# Mutating a minibinder against a Phaeodactylibacter transposase family protein

The target is a transposase family protein from Phaeodactylibacter sp., and the chain used here may be only one of its domains.

Target sequence: MRTEHFFAQLLQLEKPYSVSSVKYDQGPKGQIMSVAVEIEIEKDYRPPTEPGVKVSRHDVEKRAWRHLDLFQYPCYLHCAVPKFKYDDGHKQWYKTMEVPWARAQSGFTLLFEHLVMSLLEVHGCPAQVAQSIKEYPQRV

The starting design is a helical minibinder of 73 residues.

Starting sequence: SPEETLKIVIESAAVIYEAFLELKKKGPFSLKELKELAKKRLEDFLREKYPDAYDSIMAAFEKTPINYYFALN

Predicted starting complex, target first:
Amino acid sequence: MRTEHFFAQLLQLEKPYSVSSVKYDQGPKGQIMSVAVEIEIEKDYRPPTEPGVKVSRHDVEKRAWRHLDLFQYPCYLHCAVPKFKYDDGHKQWYKTMEVPWARAQSGFTLLFEHLVMSLLEVHGCPAQVAQSIKEYPQRV
Amino acid sequence: SPEETLKIVIESAAVIYEAFLELKKKGPFSLKELKELAKKRLEDFLREKYPDAYDSIMAAFEKTPINYYFALN
Repeated sequence: MRTEHFFAQLLQLEKPYSVSSVKYDQGPKGQIMSVAVEIEIEKDYRPPTEPGVKVSRHDVEKRAWRHLDLFQYPCYLHCAVPKFKYDDGHKQWYKTMEVPWARAQSGFTLLFEHLVMSLLEVHGCPAQVAQSIKEYPQRV
Repeated sequence: SPEETLKIVIESAAVIYEAFLELKKKGPFSLKELKELAKKRLEDFLREKYPDAYDSIMAAFEKTPINYYFALN
């Protein structure tokens, strides 16, 4: 199984999303410190709009989300997320594309959040949960 | 090499995920049942394809609660 396929399957990715690469960050001794999954969005993709509304790609925001660990390794998703400009002939407005693997404005994937919720059912204490996932308590 | 390590680790995670999908088709299951099946599938896989990584991967697998891989209740 190709490494990109595993992440695409787990995240249930479909067009316009795909995993383009799986990389890692190294520490001072050359050890793997974390895994980085790069997700691409098809360049031609445009969101559906109502009749009379034009949409164009305005900008791109590079984002990262904490995902489920890969064994002992922290894992992050990375994506350059487009910001679309809408124009109905009277006004213009902007919206950043919503991605399927995370809630708006979250730094964590939905799967990571589900893990945290399931650990809270067992431990009942945010500090204990943070220790279990090796994350600082500010997120739990 | 870090690249080979990452490949082995990802392939091992995929084996665990396939065990999860197998059990899910059969209906409700416990985390214990999942860990037992995943362990057997992972042991067989590593013995065949990556025998030199068997000890290190199995040690990491035993230390990790099985629900960390899929965030399931």

The site is largely hydrophobic. Binder helix 1 lies along the target's N-terminal helix (T3, F6, F7, L10), a strand bearing Y24 and a loop containing L70, F71 and Y73. Binder helix 3 meets the same loop and the target helix carrying L111, H114, L115 and L119.

All structures and binding effects here, however plausible, are computed predictions rather than measurements. Each variant is built from, and compared with, the best design so far, called the incumbent.

## P2W and I57Y

P2W with I57Y is predicted to weaken binding greatly. In the incumbent, binder P2 rests on target Y24 and I32, and binder I57 in helix 3 touches target F71. The variant has no reliable docked arrangement. Either aromatic ring may be too bulky, but their effects cannot be separated.

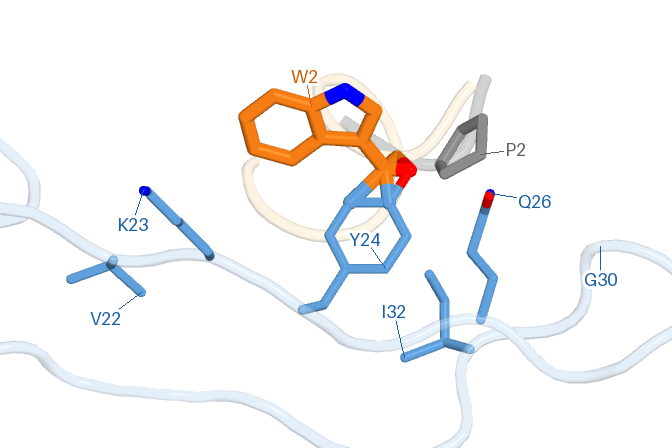
P2W beside target V22, K23, Y24, Q26, G30 and I32, with the old side chain gray, the new one orange and target residues blue. Dashes in these pictures mark polar contacts in a single prediction; the text follows the consensus of the predictions, so the two can differ.

## I10M

I10M is predicted to be neutral, so the incumbent stays. The isoleucine in helix 1 lies against target T3, F6, F7 and L70. Methionine keeps only T3 and reaches V22, while binder Y17 and E18 pick up target M1. A flexible hydrophobic chain apparently offers an even trade.

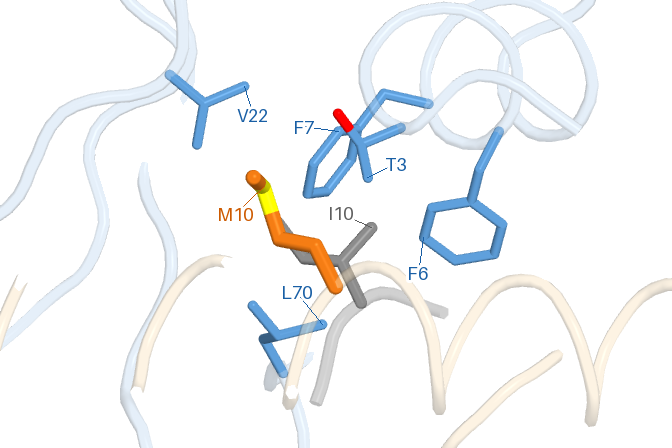
I10M with target T3, F6, F7, V22 and L70.

## E3N and S12Y

With E3N and S12Y, predicted binding is much weaker. Binder E3 originally packs against and hydrogen-bonds to target Y24, and binder S12 sits against target F71. The variant cannot be placed with confidence. Asparagine may be too short for the bond, or tyrosine too large for the serine's space.

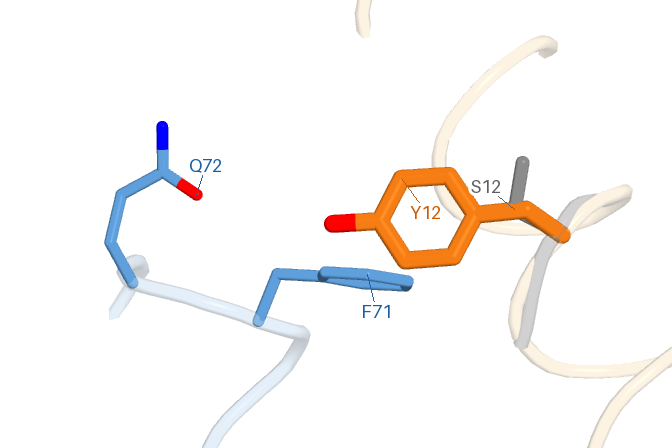
S12Y, laid onto the earlier design's pose, with target F71 and Q72.

## E3M, K7A, E11M and F61M

The combination E3M, K7A, E11M and F61M is predicted to be strongly deleterious, and yields no trustworthy pose. Of the original binder residues, K7 has no lasting contact, E11 grazes target M1 and F61 grazes target F71. Methionine cannot reproduce E3's hydrogen bond to target Y24, which is one possible cause. Replacing F61 could also disturb the binder's own packing.

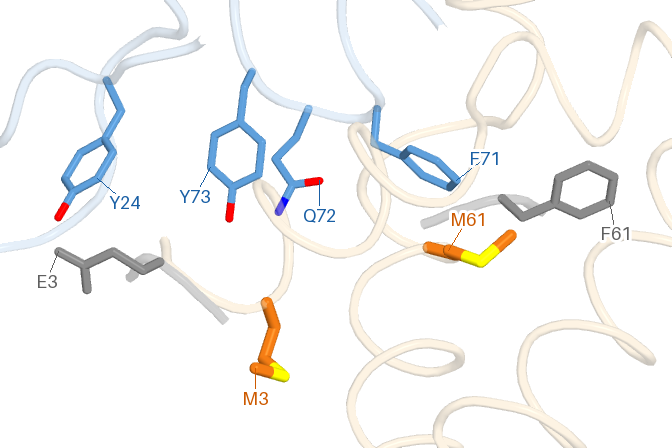
E3M and F61M, laid onto the earlier design's pose, with target Y24, F71, Q72 and Y73.

## L6F and I10H

L6F with I10H is predicted to destabilize the complex severely, leaving its arrangement uncertain. Binder L6 normally fits against target Y24 and V35, one helical turn from binder I10 and its largely nonpolar surroundings. Rigid rings, one of them polar, may fit this surface less well than aliphatic chains.

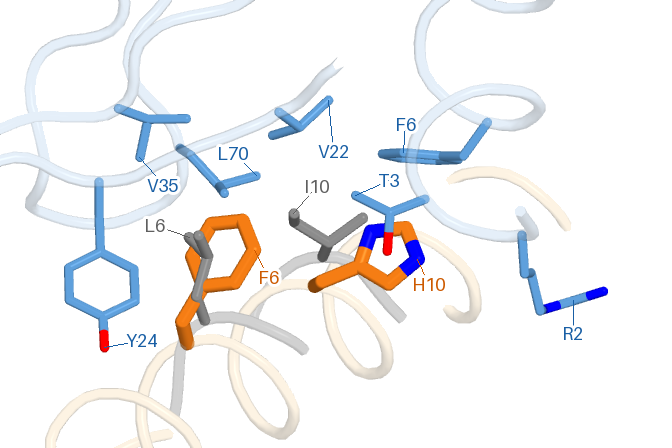
L6F and I10H with target R2, T3, F6, V22, Y24, V35 and L70.

## Y68F

Y68F leaves predicted binding essentially unchanged and is not adopted. At this helix 3 position, both rings lie against target L115 and L119, suggesting that the hydroxyl adds little in this design.

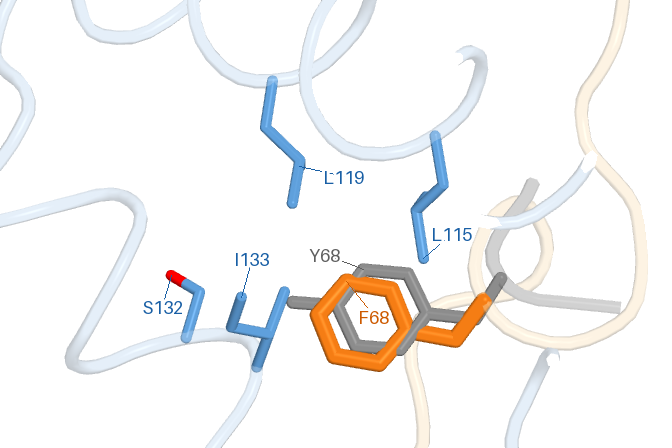
Y68F with target L115, L119, S132 and I133.

## K63Y and F70Y

K63Y with F70Y is predicted to strengthen binding, and the variant becomes the incumbent. In helix 3, K63 had no persistent target contact and F70 only brushed target L10 and L68. Neither tyrosine holds a contact either. Elsewhere, binder A13 and T64 now meet target F71, and binder Y68 meets target D69. The benefit may be indirect, through a change in how the helices sit.

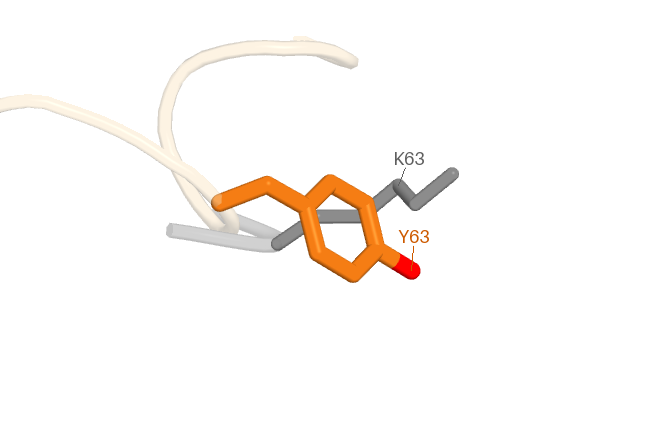
K63Y, with no target residue close enough to be drawn.

## L6Y and L21M

Predicted binding is far weaker with L6Y and L21M. Binder Y6 keeps target Y24 and hydrogen-bonds to the backbone of V22, but gives up V35. Binder M21 loses the leucine's faint contact with target Q9. Helix 1 also sheds contacts with target I32, F6 and M1, although helix 3 gains Y136 and P137. The larger ring may displace helix 1, at a cost its hydrogen bond does not repay.

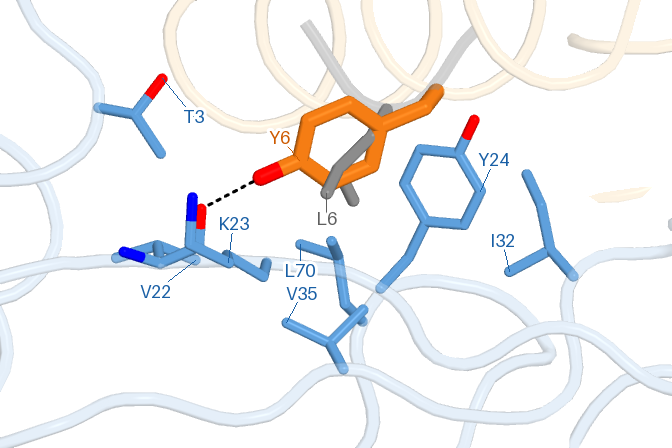
L6Y with target T3, V22, K23, Y24, I32, V35 and L70.

## I57F and T64V

Together, I57F and T64V are predicted to be highly deleterious. Both helix 3 positions touch target F71 before and after mutation. However, binder A13 loses F71, binder P2 loses target I32 and binder Y17 loses target Q9, while binder L6 gains target V22. As with I57Y, a ring at position 57 may crowd the interface, though T64V could contribute.

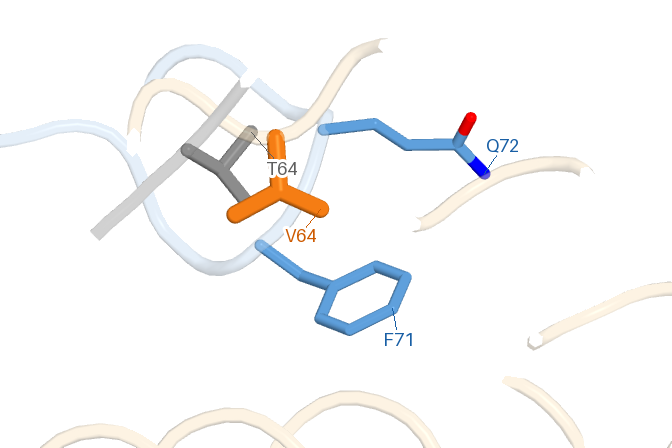
T64V with target F71 and Q72.

## Y68M

Y68M is predicted to stabilize the complex and is carried forward. In the incumbent, the tyrosine touches target L68, D69 and L115 and hydrogen-bonds to D69. Methionine touches target F6 instead, which binder A14 releases. Binder T64 trades packing on target F71 for a hydrogen bond to its backbone, binder N67 meets target L115, and the backbone of binder Y70 bonds to target H114. Since phenylalanine made no difference earlier, replacing the rigid ring with a flexible chain may be what lets helix 3 settle.

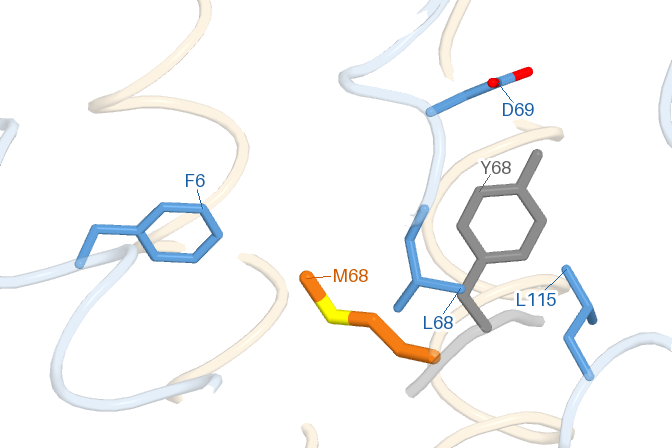
Y68M with target F6, L68, D69 and L115.

## I10Q and S12Q

I10Q with S12Q is predicted to weaken binding sharply. Binder Q10 hydrogen-bonds to target T3 and keeps F6, but loses F7 and L70. Binder Q12 still touches target F71, while binder I57 loses that contact and T64 reverts from hydrogen bonding to packing. Methionine at position 10 also lost F7 and L70 without penalty, so the likelier causes are burial of a polar amide or added bulk at position 12.

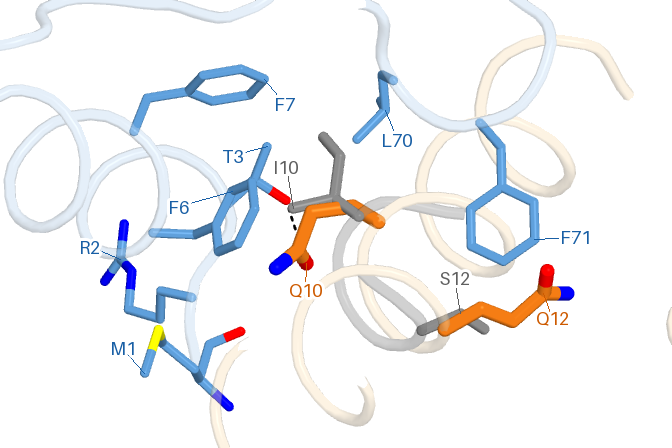
I10Q and S12Q with target M1, R2, T3, F6, F7, L70 and F71.

## Y17F, E18N, S56Y and P65A

Y17F, E18N, S56Y and P65A are jointly predicted to be beneficial, giving a new incumbent. Binder F17 keeps target F6 and L10 and adds Q9, while N18 drops a marginal contact with target M1. Unlike the serine, binder Y56 reaches the target, hydrogen-bonding to Q72 and Y73. Position 65 makes no steady contact either way, but alanine generally suits a helix better than proline.

Binder Y63 also gains a hydrogen bond to target D69, whereas T64 loses its bond to target F71 and M68 leaves target F6. No single mutation can be credited.

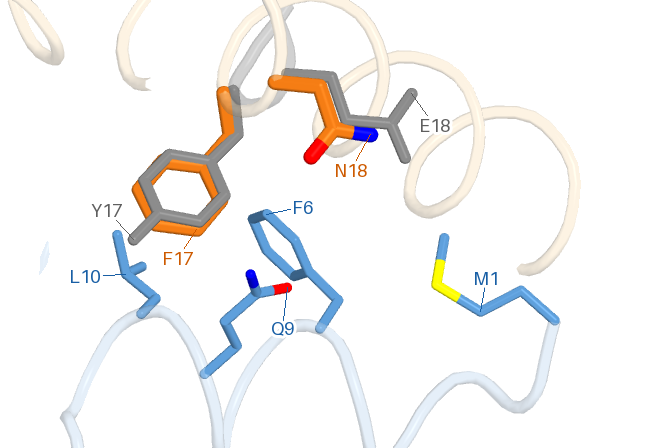
Y17F and E18N with target M1, F6, Q9 and L10.

## Y56N

The predicted effect of Y56N is neutral, and the incumbent stands. Asparagine loses the hydrogen bonds to target Q72 and Y73 and makes no lasting replacement. Those bonds therefore seem dispensable, perhaps because water can satisfy the same groups.

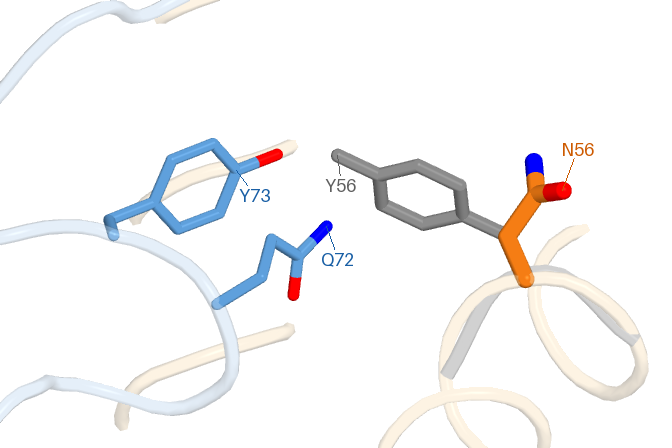
Y56N with target Q72 and Y73.

## I10V and F17Y

I10V with F17Y barely alters predicted binding and is set aside. Binder V10 retains target T3, F6 and L70 but not F7, and binder L6 loses target Y24. Either ring at position 17 touches target F6, Q9 and L10. Both mutations conserve side-chain character, which probably explains the tolerance.

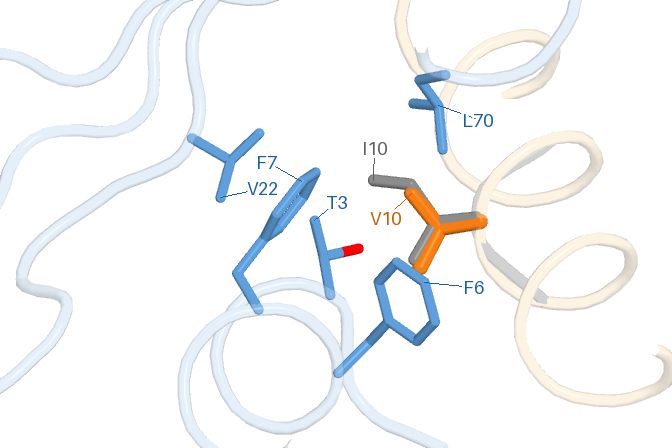
I10V with target T3, F6, F7, V22 and L70.

## A14L and Y70L

A14L and Y70L together are predicted to be neutral, leaving the incumbent in place. Binder position 14 moves from target M1 to F6. Binder Y70 lies against target S118, L119 and V122, and leucine exchanges V122 for L115. The backbone hydrogen bond to target S118 persists and is joined by one to H114. This helical face seems to accept aromatic or aliphatic partners.

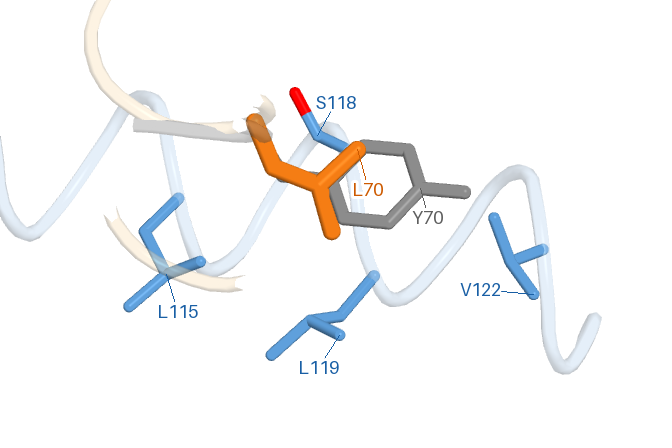
Y70L with target L115, S118, L119 and V122.

## V9I, K39E, Y56E and T64D

With V9I, K39E, Y56E and T64D, predicted binding is about the same, and the variant is not retained. Binder I9 touches target L70, F71 and Y73, as valine did. Position 39 in helix 2 remains without steady contact, and E56 loses the bonds to target Q72 and Y73. Binder D64 keeps target F71 and hydrogen-bonds to its backbone. The hydrophobic packing survives, and the polar changes may be minor or may cancel.

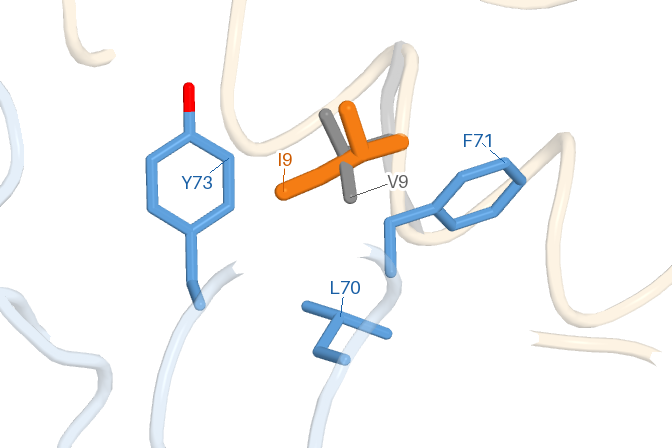
V9I with target L70, F71 and Y73.

## The resulting design

The best design carries Y17F, E18N, S56Y, K63Y, P65A, Y68M and F70Y. Its modelled interface is confident, and its predicted binding is far stronger than that of the starting design.

Final sequence: SPEETLKIVIESAAVIFNAFLELKKKGPFSLKELKELAKKRLEDFLREKYPDAYDYIMAAFEYTAINMYYALN

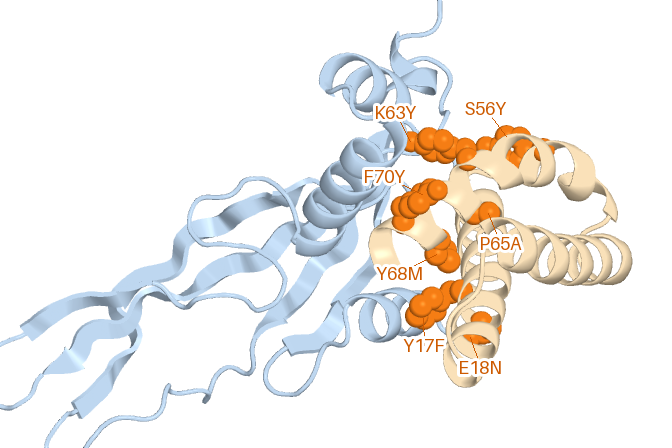
The final complex, with the target pale blue, the binder pale orange and side chains that differ from the start as orange spheres.

## What this target wants from a binder

The predictions favor a close hydrophobic fit along binder helix 1: leucine at 6 against target Y24 and V35, valine or isoleucine at 9, isoleucine, valine or methionine at 10, and phenylalanine or tyrosine at 17 against target F6 and L10. Binder P2 and E3 hold the end near target Y24.

Target F71 is surrounded by binder V9, S12, A13, I16, I57, A60, Y63 and T64, mostly small or aliphatic residues. Farther along helix 3, methionine is favored over an aromatic ring at 68, apparently indirectly, and tyrosine or leucine at 70 covers target S118 and L119. Binder position 56 tolerates varied polar side chains.

The predictions disfavor variants with aromatic rings at binder 2, 6 or 57, larger residues at 12, polar residues at 10, or replacements for E3. Each came with other mutations, so these are cautions rather than isolated effects. Preserving the nonpolar fit appears to matter more than adding hydrogen bonds.